Mutations in a nanobody designed against acylphosphatase-2

The starting design is a 122-residue nanobody (VHH) that sits against a mostly helical face of acylphosphatase-2 from Bilateria. Every complex described here is a model, and every binding outcome is predicted from such models, not measured.

Target sequence: MANLAKATGKLKSVDYEVFGRVQGVCFRMYTEDEARKLGVVGWVKNTRQGTVTGQVQGPEDKVNSMKAWLSRVGSPSSRIDRIDFNDEKEITKLQYNGFSTRY

Starting nanobody sequence: QVQLAESGGGLVQAGGSLRLSCAASGRIAKIYGEGWFRQAPGKERDFVAGIMVETGSIYYADSVKGRFTITRDNYKNTLYLQMDSLKPEDTAVYYCKGVATDSITNKLEEVWGQGTLVTVSS

A model of the two together, with the target as the first chain:
Amino acid sequence: MANLAKATGKLKSVDYEVFGRVQGVCFRMYTEDEARKLGVVGWVKNTRQGTVTGQVQGPEDKVNSMKAWLSRVGSPSSRIDRIDFNDEKEITKLQYNGFSTRY
Amino acid sequence: QVQLAESGGGLVQAGGSLRLSCAASGRIAKIYGEGWFRQAPGKERDFVAGIMVETGSIYYADSVKGRFTITRDNYKNTLYLQMDSLKPEDTAVYYCKGVATDSITNKLEEVWGQGTLVTVSS
């Protein structure tokens, strides 16, 4: 289960919340797509407050790539005003099997 | 620290083209993603285009799709924006943004360039 971490470095987990015009269906689809291309696991969800939240886990390099995606690039029809990253920490094993949208 | 420097801005007639460059330098361990933003006078800074370095994924704002092309030279750590069919509405200061790790601290940082002015006349 942690074999990817041994090949590519330590595993990280980070929570995120994205503010802006981000609840369009395209943003979550692009988020899932980029996460799967990178090989990170976790989830993405719209909130009642109009933000998008989630969690990303994977090798540190891949998590950094995903943070870059979340920080500066959204879907073609969205605008990101701000992103908060929280509870960033090293973990010993991945807690999800893939990357999914939660409702 | 990582530094970004934009170039290629200028005055161009509507319908014309410009190519912007953004060179990354300094204490770079790795660049994860880069993008172009623009800010017209009195307006908020808007996303234009972005590229994910590892995956090659490319994203455009709806307003520039089909007219602008983002590319990256991974060997030179240089980001480009080819701007075709320019409109007066494209007039703005264009900024390069990058997300990279500093080669000494290993911290992931967001970095902005100082901007390059593009003016599109009628």
């Amino acid at each position: 289960m942690a074999n990817l971490a041994k090949a590519t470095g330590k595993l990280k987990s980070v929570d995120y919340e994205v503010f802006g015009r981000v609840q369009g269906v395209c943003f979550r689809m692009y988020t899932e797509d980029e996460a799967r291309k990178l090989g990170v696991v976790g989830w993405v969800k719209n909130t009642r407050q109009g933000t998008v939240t989630g969690q990303v886990q994977g090798p540190e390099d891949k998590v950094n790539s995903m943070k870059a995606w979340l920080s500066r690039v959204g879907s073609p029809s969205s605008r990101i005003d701000r992103i908060d990253f929280n509870d960033e920490k090293e973990i010993t094993k991945l807690q999800y099997n893939g990357f999914s949208t939660r409702y | 620290q990582v530094q970004l420097a934009e170039s290629g801005g200028g005055l161009v007639q509507a319908g014309g083209s410009l190519r912007l460059s953004c060179a990354a330098s300094g204490r770079i361990a790795k660049i994860y993603g880069e993008g172009w933003f623009r800010q017209a006078p009195g307006k908020e800074r808007d996303f234009v285009a972005g590229i994910m370095v590892e995956t090659g994924s490319i994203y455009y704002a709806d307003s520039v799709k089909g007219r602008f092309t983002i590319t990256r030279d991974n060997y030179k750590n240089t980001l480009y924006l080819q701007m075709d069919s320019l409109k007066p509405e494209d007039t703005a200061v264009y900024y390069c943004k990058g997300v990279a790790t500093d080669s000494i601290t290993n911290k992931l940082e967001e970095v902005w360039g100082q901007g390059t002015l593009v003016t599109v006349s009628s």

Residues are numbered sequentially along each chain, not by an antibody scheme. In the nanobody's CDR1, Lys30 and Tyr32 meet target Asp61, with Tyr32 also reaching Asn64 and Ser65. CDR2 covers target Glu34, Lys37, Leu38, Lys62 and Trp69, while CDR3 lies along target Asn64, Lys67, Ala68, Ser71 and Arg72. From the framework, Phe37 and Phe47 rest on target Arg72 and Val73, and Glu44 and Asp46 form salt bridges with target Arg79. Each trial mutates the nanobody and is compared with the parent sequence, the best design up to that point.

Trial 1. A29G+E54L makes predicted binding stronger, and the variant becomes the parent sequence. CDR1 position 29 has no steady contact in either form. In CDR2, Glu54 packs against target Leu38 and Lys62, with a salt bridge to Lys62 and a hydrogen bond to Ser65. Leu54 gives up these polar bonds and lies against target Leu38, Asp61 and Ser65, while nanobody Met52 leaves Ser65. A nonpolar side chain plausibly suits Leu38 and avoids an acid near Asp61, although neither mutation is tested alone.

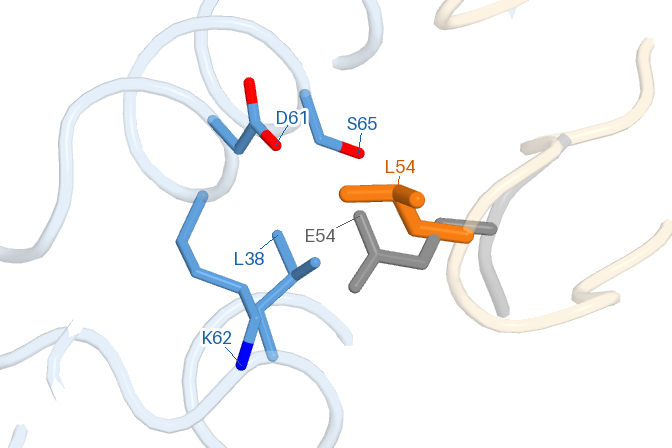
E54L beside target Leu38, Asp61, Lys62 and Ser65, with the old side chain gray, the new one orange and target residues blue. These views use one predicted model apiece and draw its polar contacts as dashes; the text counts only contacts that most of the models share.

Trial 2. Predicted affinity after I104R is essentially unchanged, and the parent sequence stands. Neither isoleucine nor arginine at this CDR3 position holds a contact with the target, so the added charge has no evident partner.

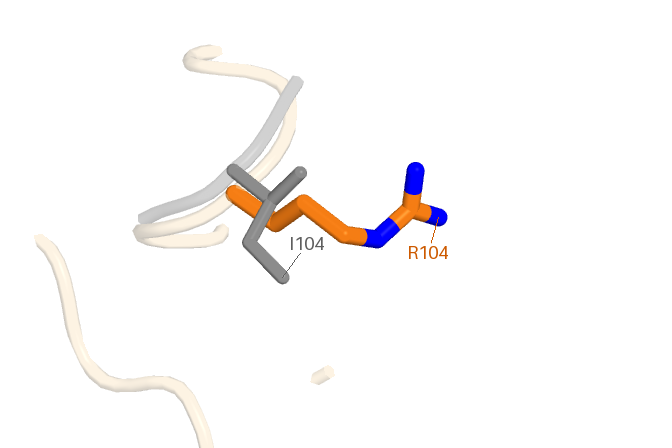
I104R, with no target residue close enough to be drawn.

Trial 3. The K107R variant is scored as inconsequential for predicted binding and is not kept. The swap preserves a positive charge at a CDR3 position that stays clear of the target. Elsewhere in this model, nanobody Lys97 comes close to the like charge of target Arg72.

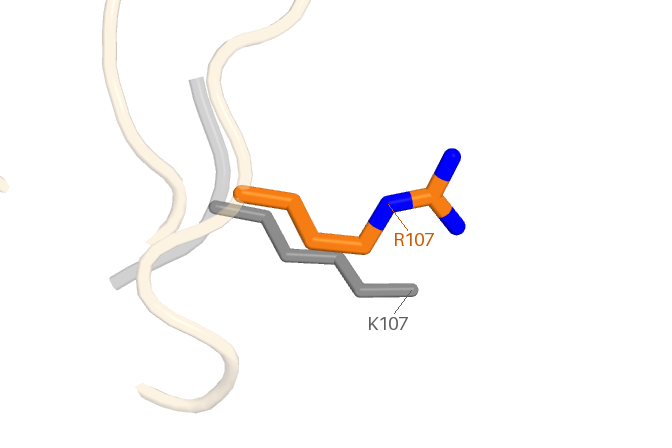
K107R, with no target residue within drawing range.

Trial 4. G33M makes no appreciable difference to modeled binding and is set aside. In CDR1, Gly33 only grazes target Ala68 and Val73, whereas Met33 packs against Val73. Nanobody Leu54 gains contact with target Lys62, and nanobody Asp62 hydrogen-bonds to target Ser77. However, nanobody Lys97 loses its hydrogen bond to the backbone of target Ser71 and approaches Arg72, which may cancel the gains.

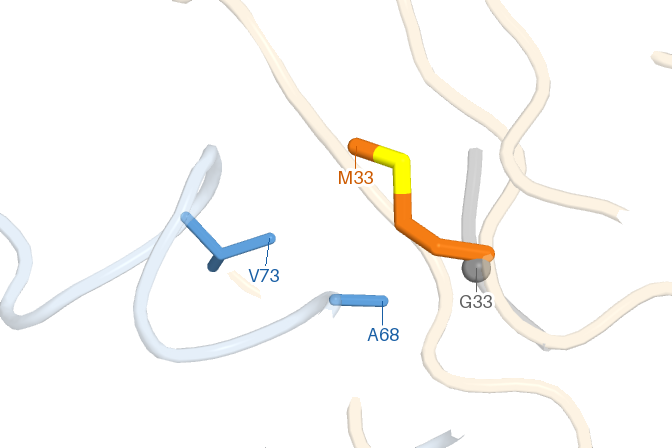
G33M beside target Ala68 and Val73.

Trial 5. Computed affinity after E34M is about the same, so the parent sequence is retained. The nanobody's Glu34, in CDR1, just brushes target Val73, and methionine makes no lasting contact. Little is lost or gained at the interface.

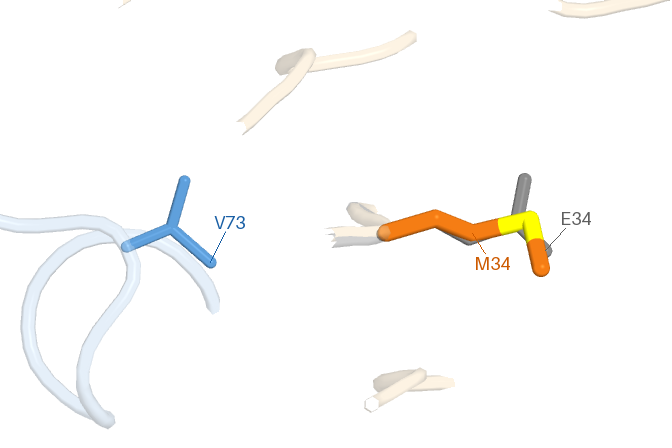
E34M near target Val73.

Trial 6. The L54V+S57R variant is predicted to be detrimental to binding and is dropped. Both positions lie in CDR2. The shorter Val54 loses target Leu38 and Asp61 and scarcely reaches Ser65. Ser57 hydrogen-bonds to both target Glu34 and Lys37, whereas Arg57 forms a salt bridge with Glu34 but presses a positive charge against Lys37. Nanobody Met52 and Thr55 also lose hold of target Glu34. Lost packing and charge repulsion could both contribute.

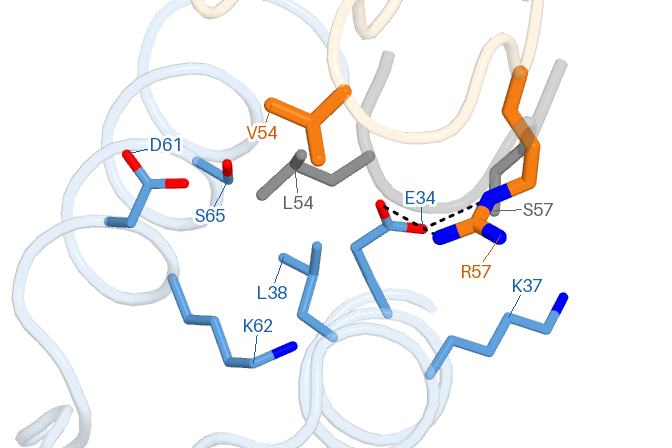
L54V+S57R among target Glu34, Lys37, Leu38, Asp61, Lys62 and Ser65.

Trial 7. G50L+S57K makes predicted binding much weaker, and the pair is discarded. In CDR2, Leu50 packs against target Val73, which glycine hardly reaches. Lys57 trades the serine's hydrogen bonds for a salt bridge with target Glu34, again beside the like charge of Lys37. Nanobody Met52 and Thr55 lose contacts with target Glu34, and Leu54 comes off target Leu38. Bulk at 50, charge at 57 or both may be unsettling the loop.

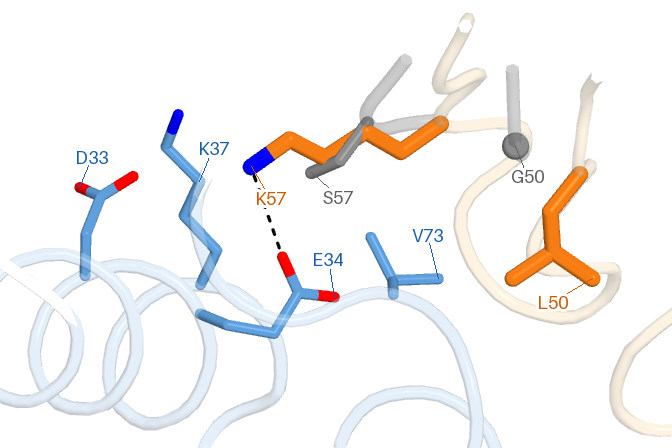
G50L+S57K beside target Asp33, Glu34, Lys37 and Val73.

Trial 8. Expected affinity after I28T+K107R is effectively unchanged, and neither mutation is carried forward. CDR1 position 28 and CDR3 position 107 lack steady target contacts before and after, consistent with the neutral result.

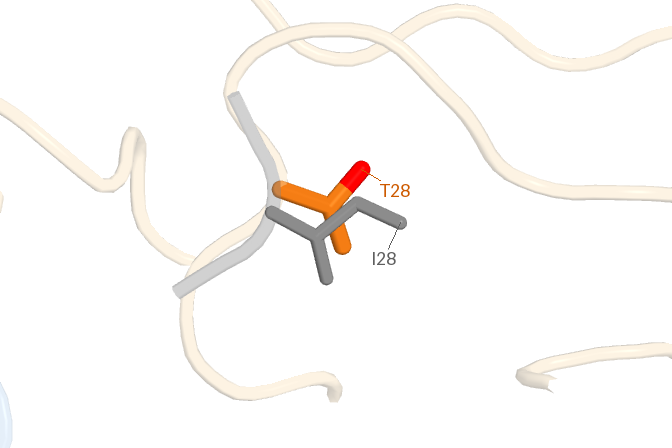
I28T, with no target residue near enough to appear.

Trial 9. The K97I+K107R variant is scored as beneficial for predicted binding and becomes the parent sequence. In CDR3, Lys97 hydrogen-bonds to the backbone of target Ser71 and touches Val73. Ile97 instead packs against target Arg72, as nanobody Glu110 and Trp112 now do, with Glu110 adding a salt bridge. The gain comes despite nanobody Met52 and Thr55 losing target Glu34. Arg107 makes no contact and is neutral alone in trial 3, which points to K97I. Removing a positive charge probably lets Arg72 settle against the nanobody.

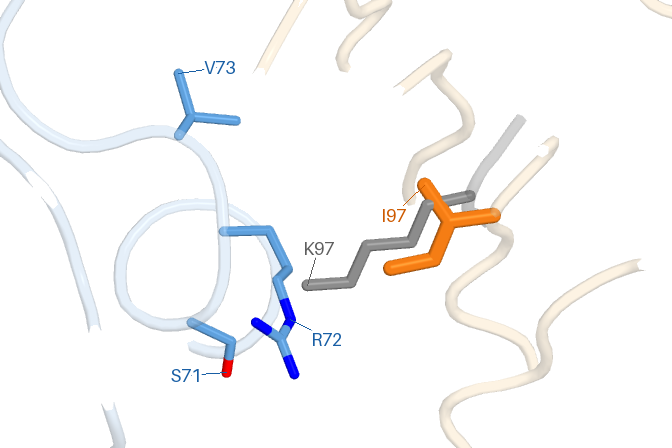
K97I beside target Ser71, Arg72 and Val73.

Trial 10. G33M makes modeled binding stronger and is carried into the parent sequence. Gly33 has no steady contact here, while Met33 packs against target Val73. Nanobody Tyr59 also gains packing with target Glu34 and a hydrogen bond to Lys37. The same mutation is neutral in trial 4, where Lys97 is still present. One reading is that added packing at Val73 pays off only once the neighboring Arg72 no longer faces a lysine.

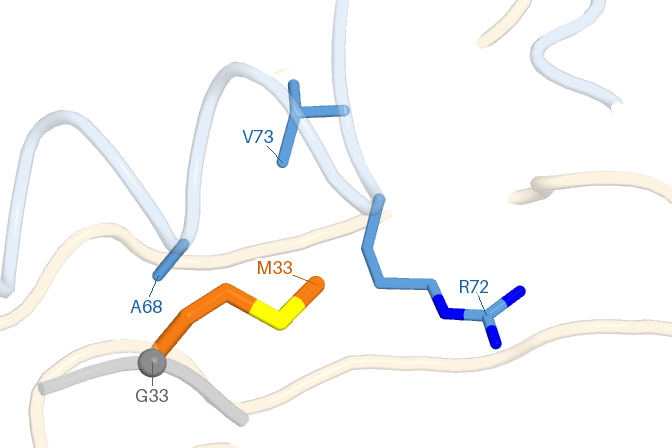
G33M beside target Ala68, Arg72 and Val73.

Trial 11. Predicted affinity after Y32W+S57D is sharply reduced, and the parent sequence stands. The variant has no reliable modeled placement, so only the old contacts can guide an explanation. Tyr32 lies against target Asp61, Asn64 and Ser65, hydrogen-bonding to Asp61 and Asn64, and Ser57 hydrogen-bonds to target Lys37. Tryptophan may be too large for the tyrosine's site, and aspartate may be repelled by target Glu34.

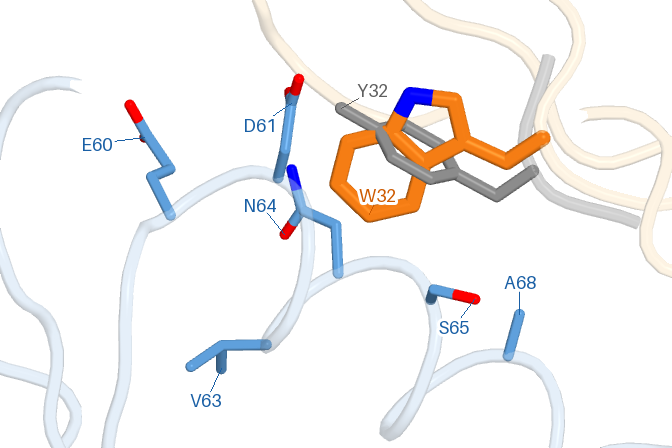
Y32W laid onto the parent's pose, near target Asp61, Asn64, Ser65 and Ala68.

Trial 12. The L108E+E110Y variant is predicted to be strongly detrimental to binding and is dropped. In the parent's CDR3, Leu108 packs against target Asn64 and Lys67, and Glu110 forms the salt bridge with target Arg72. The variant cannot be docked with confidence, so its contacts are unknown. It replaces a hydrophobic side chain with a charged one and removes an acidic partner of Arg72, and either could account for the loss.

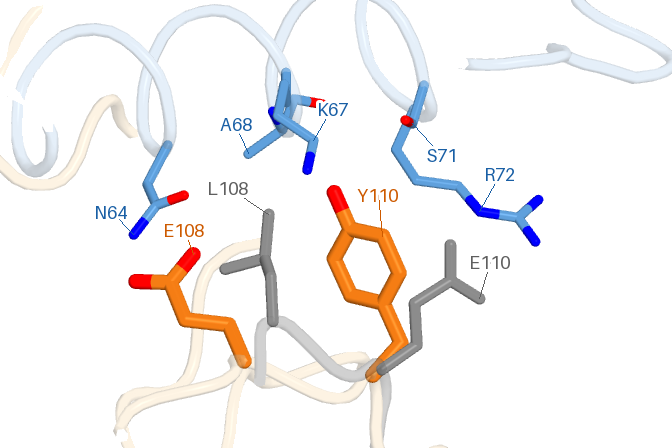
L108E+E110Y laid onto the parent's pose, near target Asn64, Lys67, Ser71 and Arg72.

Trial 13. Y32T+M52K makes predicted binding far weaker and is not kept. Again the modeled complex is too uncertain to supply new contacts. Threonine is probably too short to replace the Tyr32 ring along target Asp61, Asn64 and Ser65. CDR2 Met52 rests on target Ala68 and Trp69, a nonpolar patch where a lysine charge would likely be costly to bury. The two effects cannot be separated.

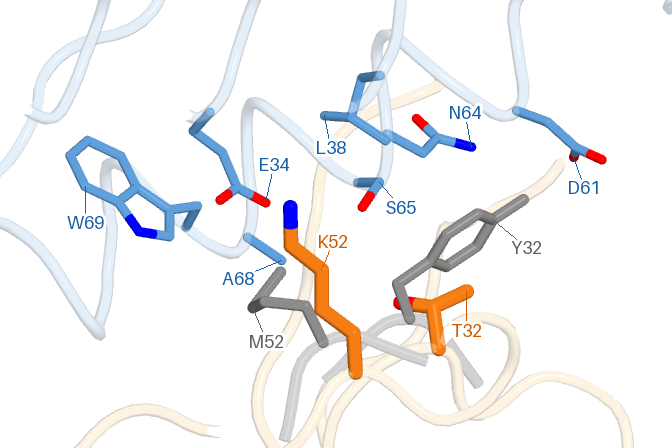
Y32T+M52K laid onto the parent's pose, near target Asp61, Asn64, Ser65, Ala68 and Trp69.

Trial 14. Computed affinity after Y32F+I97V is about level, so the parent sequence remains. Phe32 keeps the packing against target Asp61, Asn64 and Ser65 without the hydrogen bonds, suggesting that the ring matters more than the hydroxyl. The smaller Val97 loses target Arg72, which nanobody Met33 now touches. This fits the idea that the benefit at 97 comes mainly from removing the lysine.

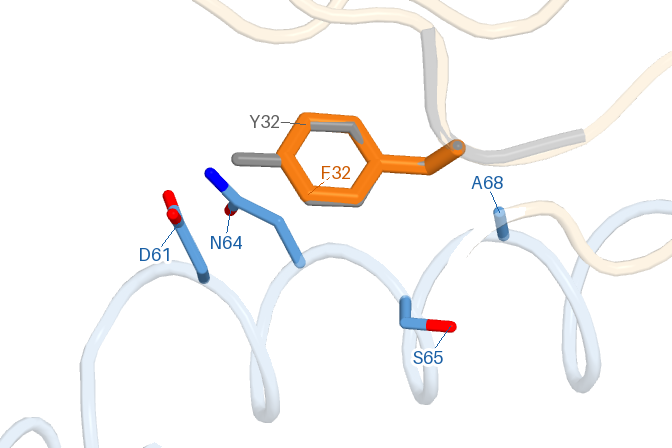
Y32F beside target Asp61, Asn64, Ser65 and Ala68.

Trial 15. The G29A+K30S variant is scored as inconsequential for predicted binding and is set aside. Position 29 stays out of contact as it returns to alanine. Ser30 loses the packing and salt bridge that Lys30 makes with target Asp61. That ion pair appears dispensable, perhaps because water competes for both charges.

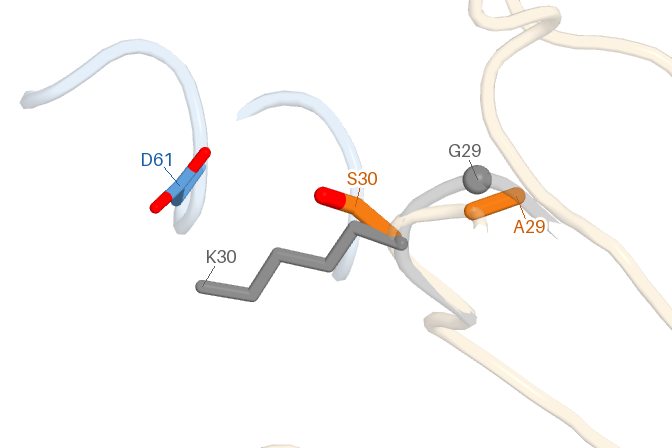
G29A+K30S near target Asp61.

Trial 16. K30H+T55Y makes modeled binding weaker, and the pair is discarded. His30 loses target Asp61, as serine does without evident cost in trial 15. In CDR2, Tyr55 packs against target Lys37 and Leu38 just as threonine does, but nanobody Leu54 comes away from target Asp61. The bulky ring may displace its neighbor, although the histidine cannot be ruled out.

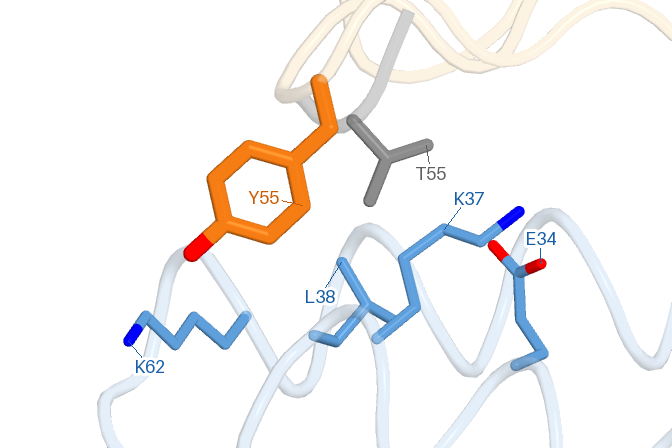
T55Y beside target Glu34, Lys37, Leu38 and Lys62.

Trial 17. Expected affinity after L108I is essentially unchanged, and the parent sequence keeps its leucine. Isoleucine packs against the same target residues, Asn64 and Lys67, so this CDR3 site appears to accept either hydrophobic shape.

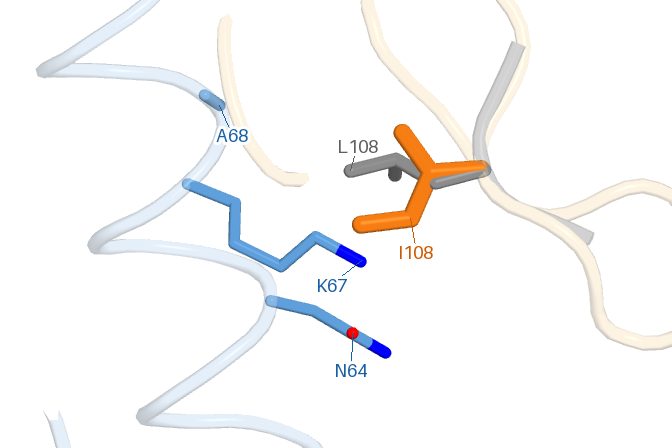
L108I beside target Asn64, Lys67 and Ala68.

Trial 18. The K30T+Y59F variant is predicted to be inconsequential for binding and is not adopted. Thr30 gives up target Asp61. In CDR2, Phe59 loses the tyrosine's hydrogen bonds to target Glu34 and Lys37 and its packing on Glu34, but stays on Trp69 and Val73 and adds target Tyr30. Nanobody Thr55 and Ser57 pick up hydrogen bonds to target Glu34, which may compensate.

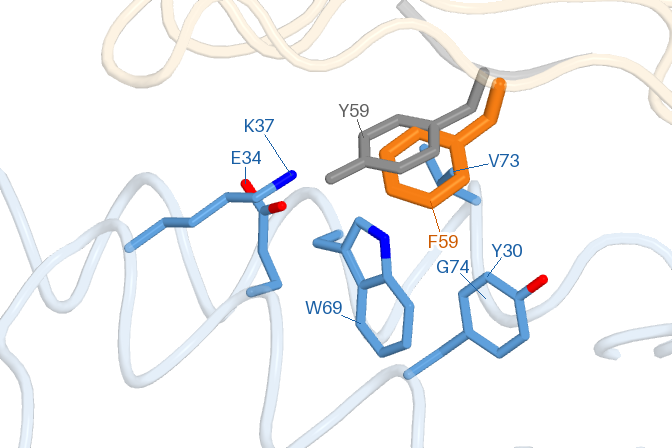
Y59F among target Tyr30, Glu34, Lys37, Trp69 and Val73.

Trial 19. S57I+N106K makes predicted binding no different, and the parent sequence stands. Ile57 replaces the serine's hydrogen bond to target Lys37 with packing, while nanobody Thr55 and Tyr59 lose their contacts with that lysine. In CDR3, Asn106 only skims target Glu60, and Lys106 finds no steady partner. Position 57 thus seems to tolerate an uncharged side chain larger than serine.

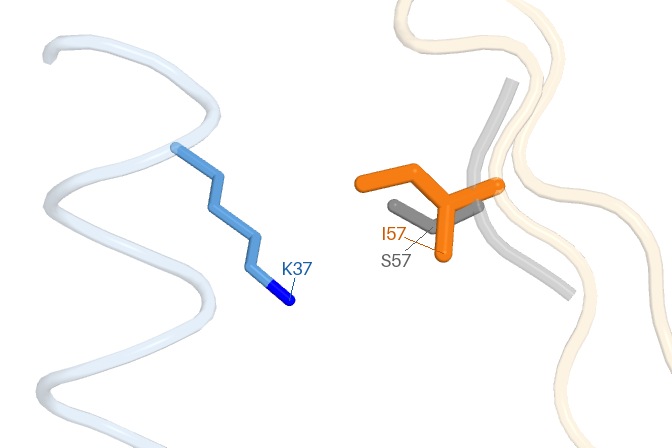
S57I beside target Lys37.

The best design overall is the parent sequence established in trial 10, carrying A29G+G33M+E54L+K97I+K107R. Its modeled interface is confident, and it is predicted to bind far better than the starting design.

Final nanobody sequence: QVQLAESGGGLVQAGGSLRLSCAASGRIGKIYMEGWFRQAPGKERDFVAGIMVLTGSIYYADSVKGRFTITRDNYKNTLYLQMDSLKPEDTAVYYCIGVATDSITNRLEEVWGQGTLVTVSS

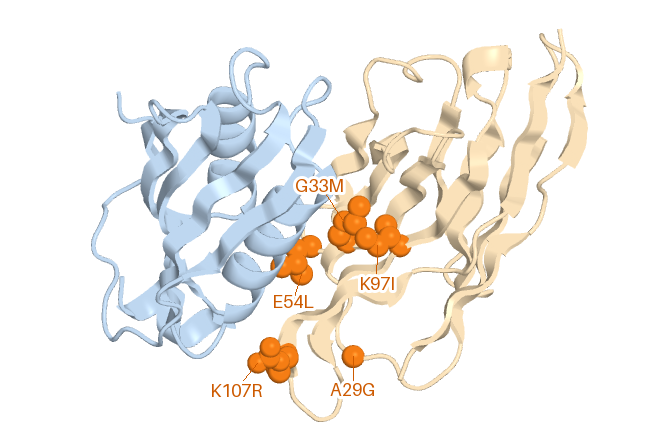
The whole final complex, with the target pale blue, the nanobody pale orange and side chains that differ from the start as orange spheres.

For this target, the predictions favor close, largely nonpolar packing along the helices. Target Arg72 is best met by nanobody Phe37, Trp112 and the acidic Glu110, with isoleucine or valine instead of lysine at 97. In that setting, methionine at 33 usefully joins Phe47 on target Val73. The models also favor methionine at 52 over target Ala68 and Trp69, leucine at 54 against target Leu38, and leucine or isoleucine at 108 along target Asn64 and Lys67. Nanobody positions 32 and 59 suit tyrosine or phenylalanine, whose rings appear more important than their hydrogen bonds.

The predictions disfavor variants with a charge of either sign at nanobody position 57, which faces the oppositely charged target Glu34 and Lys37. They also argue against charge at 52 or 108, loss of the acid at 110, bulk at 50 or 55, valine at 54, and tryptophan or threonine at 32. Each of these warnings comes from paired mutations, so individual blame is uncertain. The salt bridge from nanobody Lys30 appears optional, and the substitutions tried at nanobody positions 28, 34, 104, 106 and 107 show no sign of affecting predicted binding.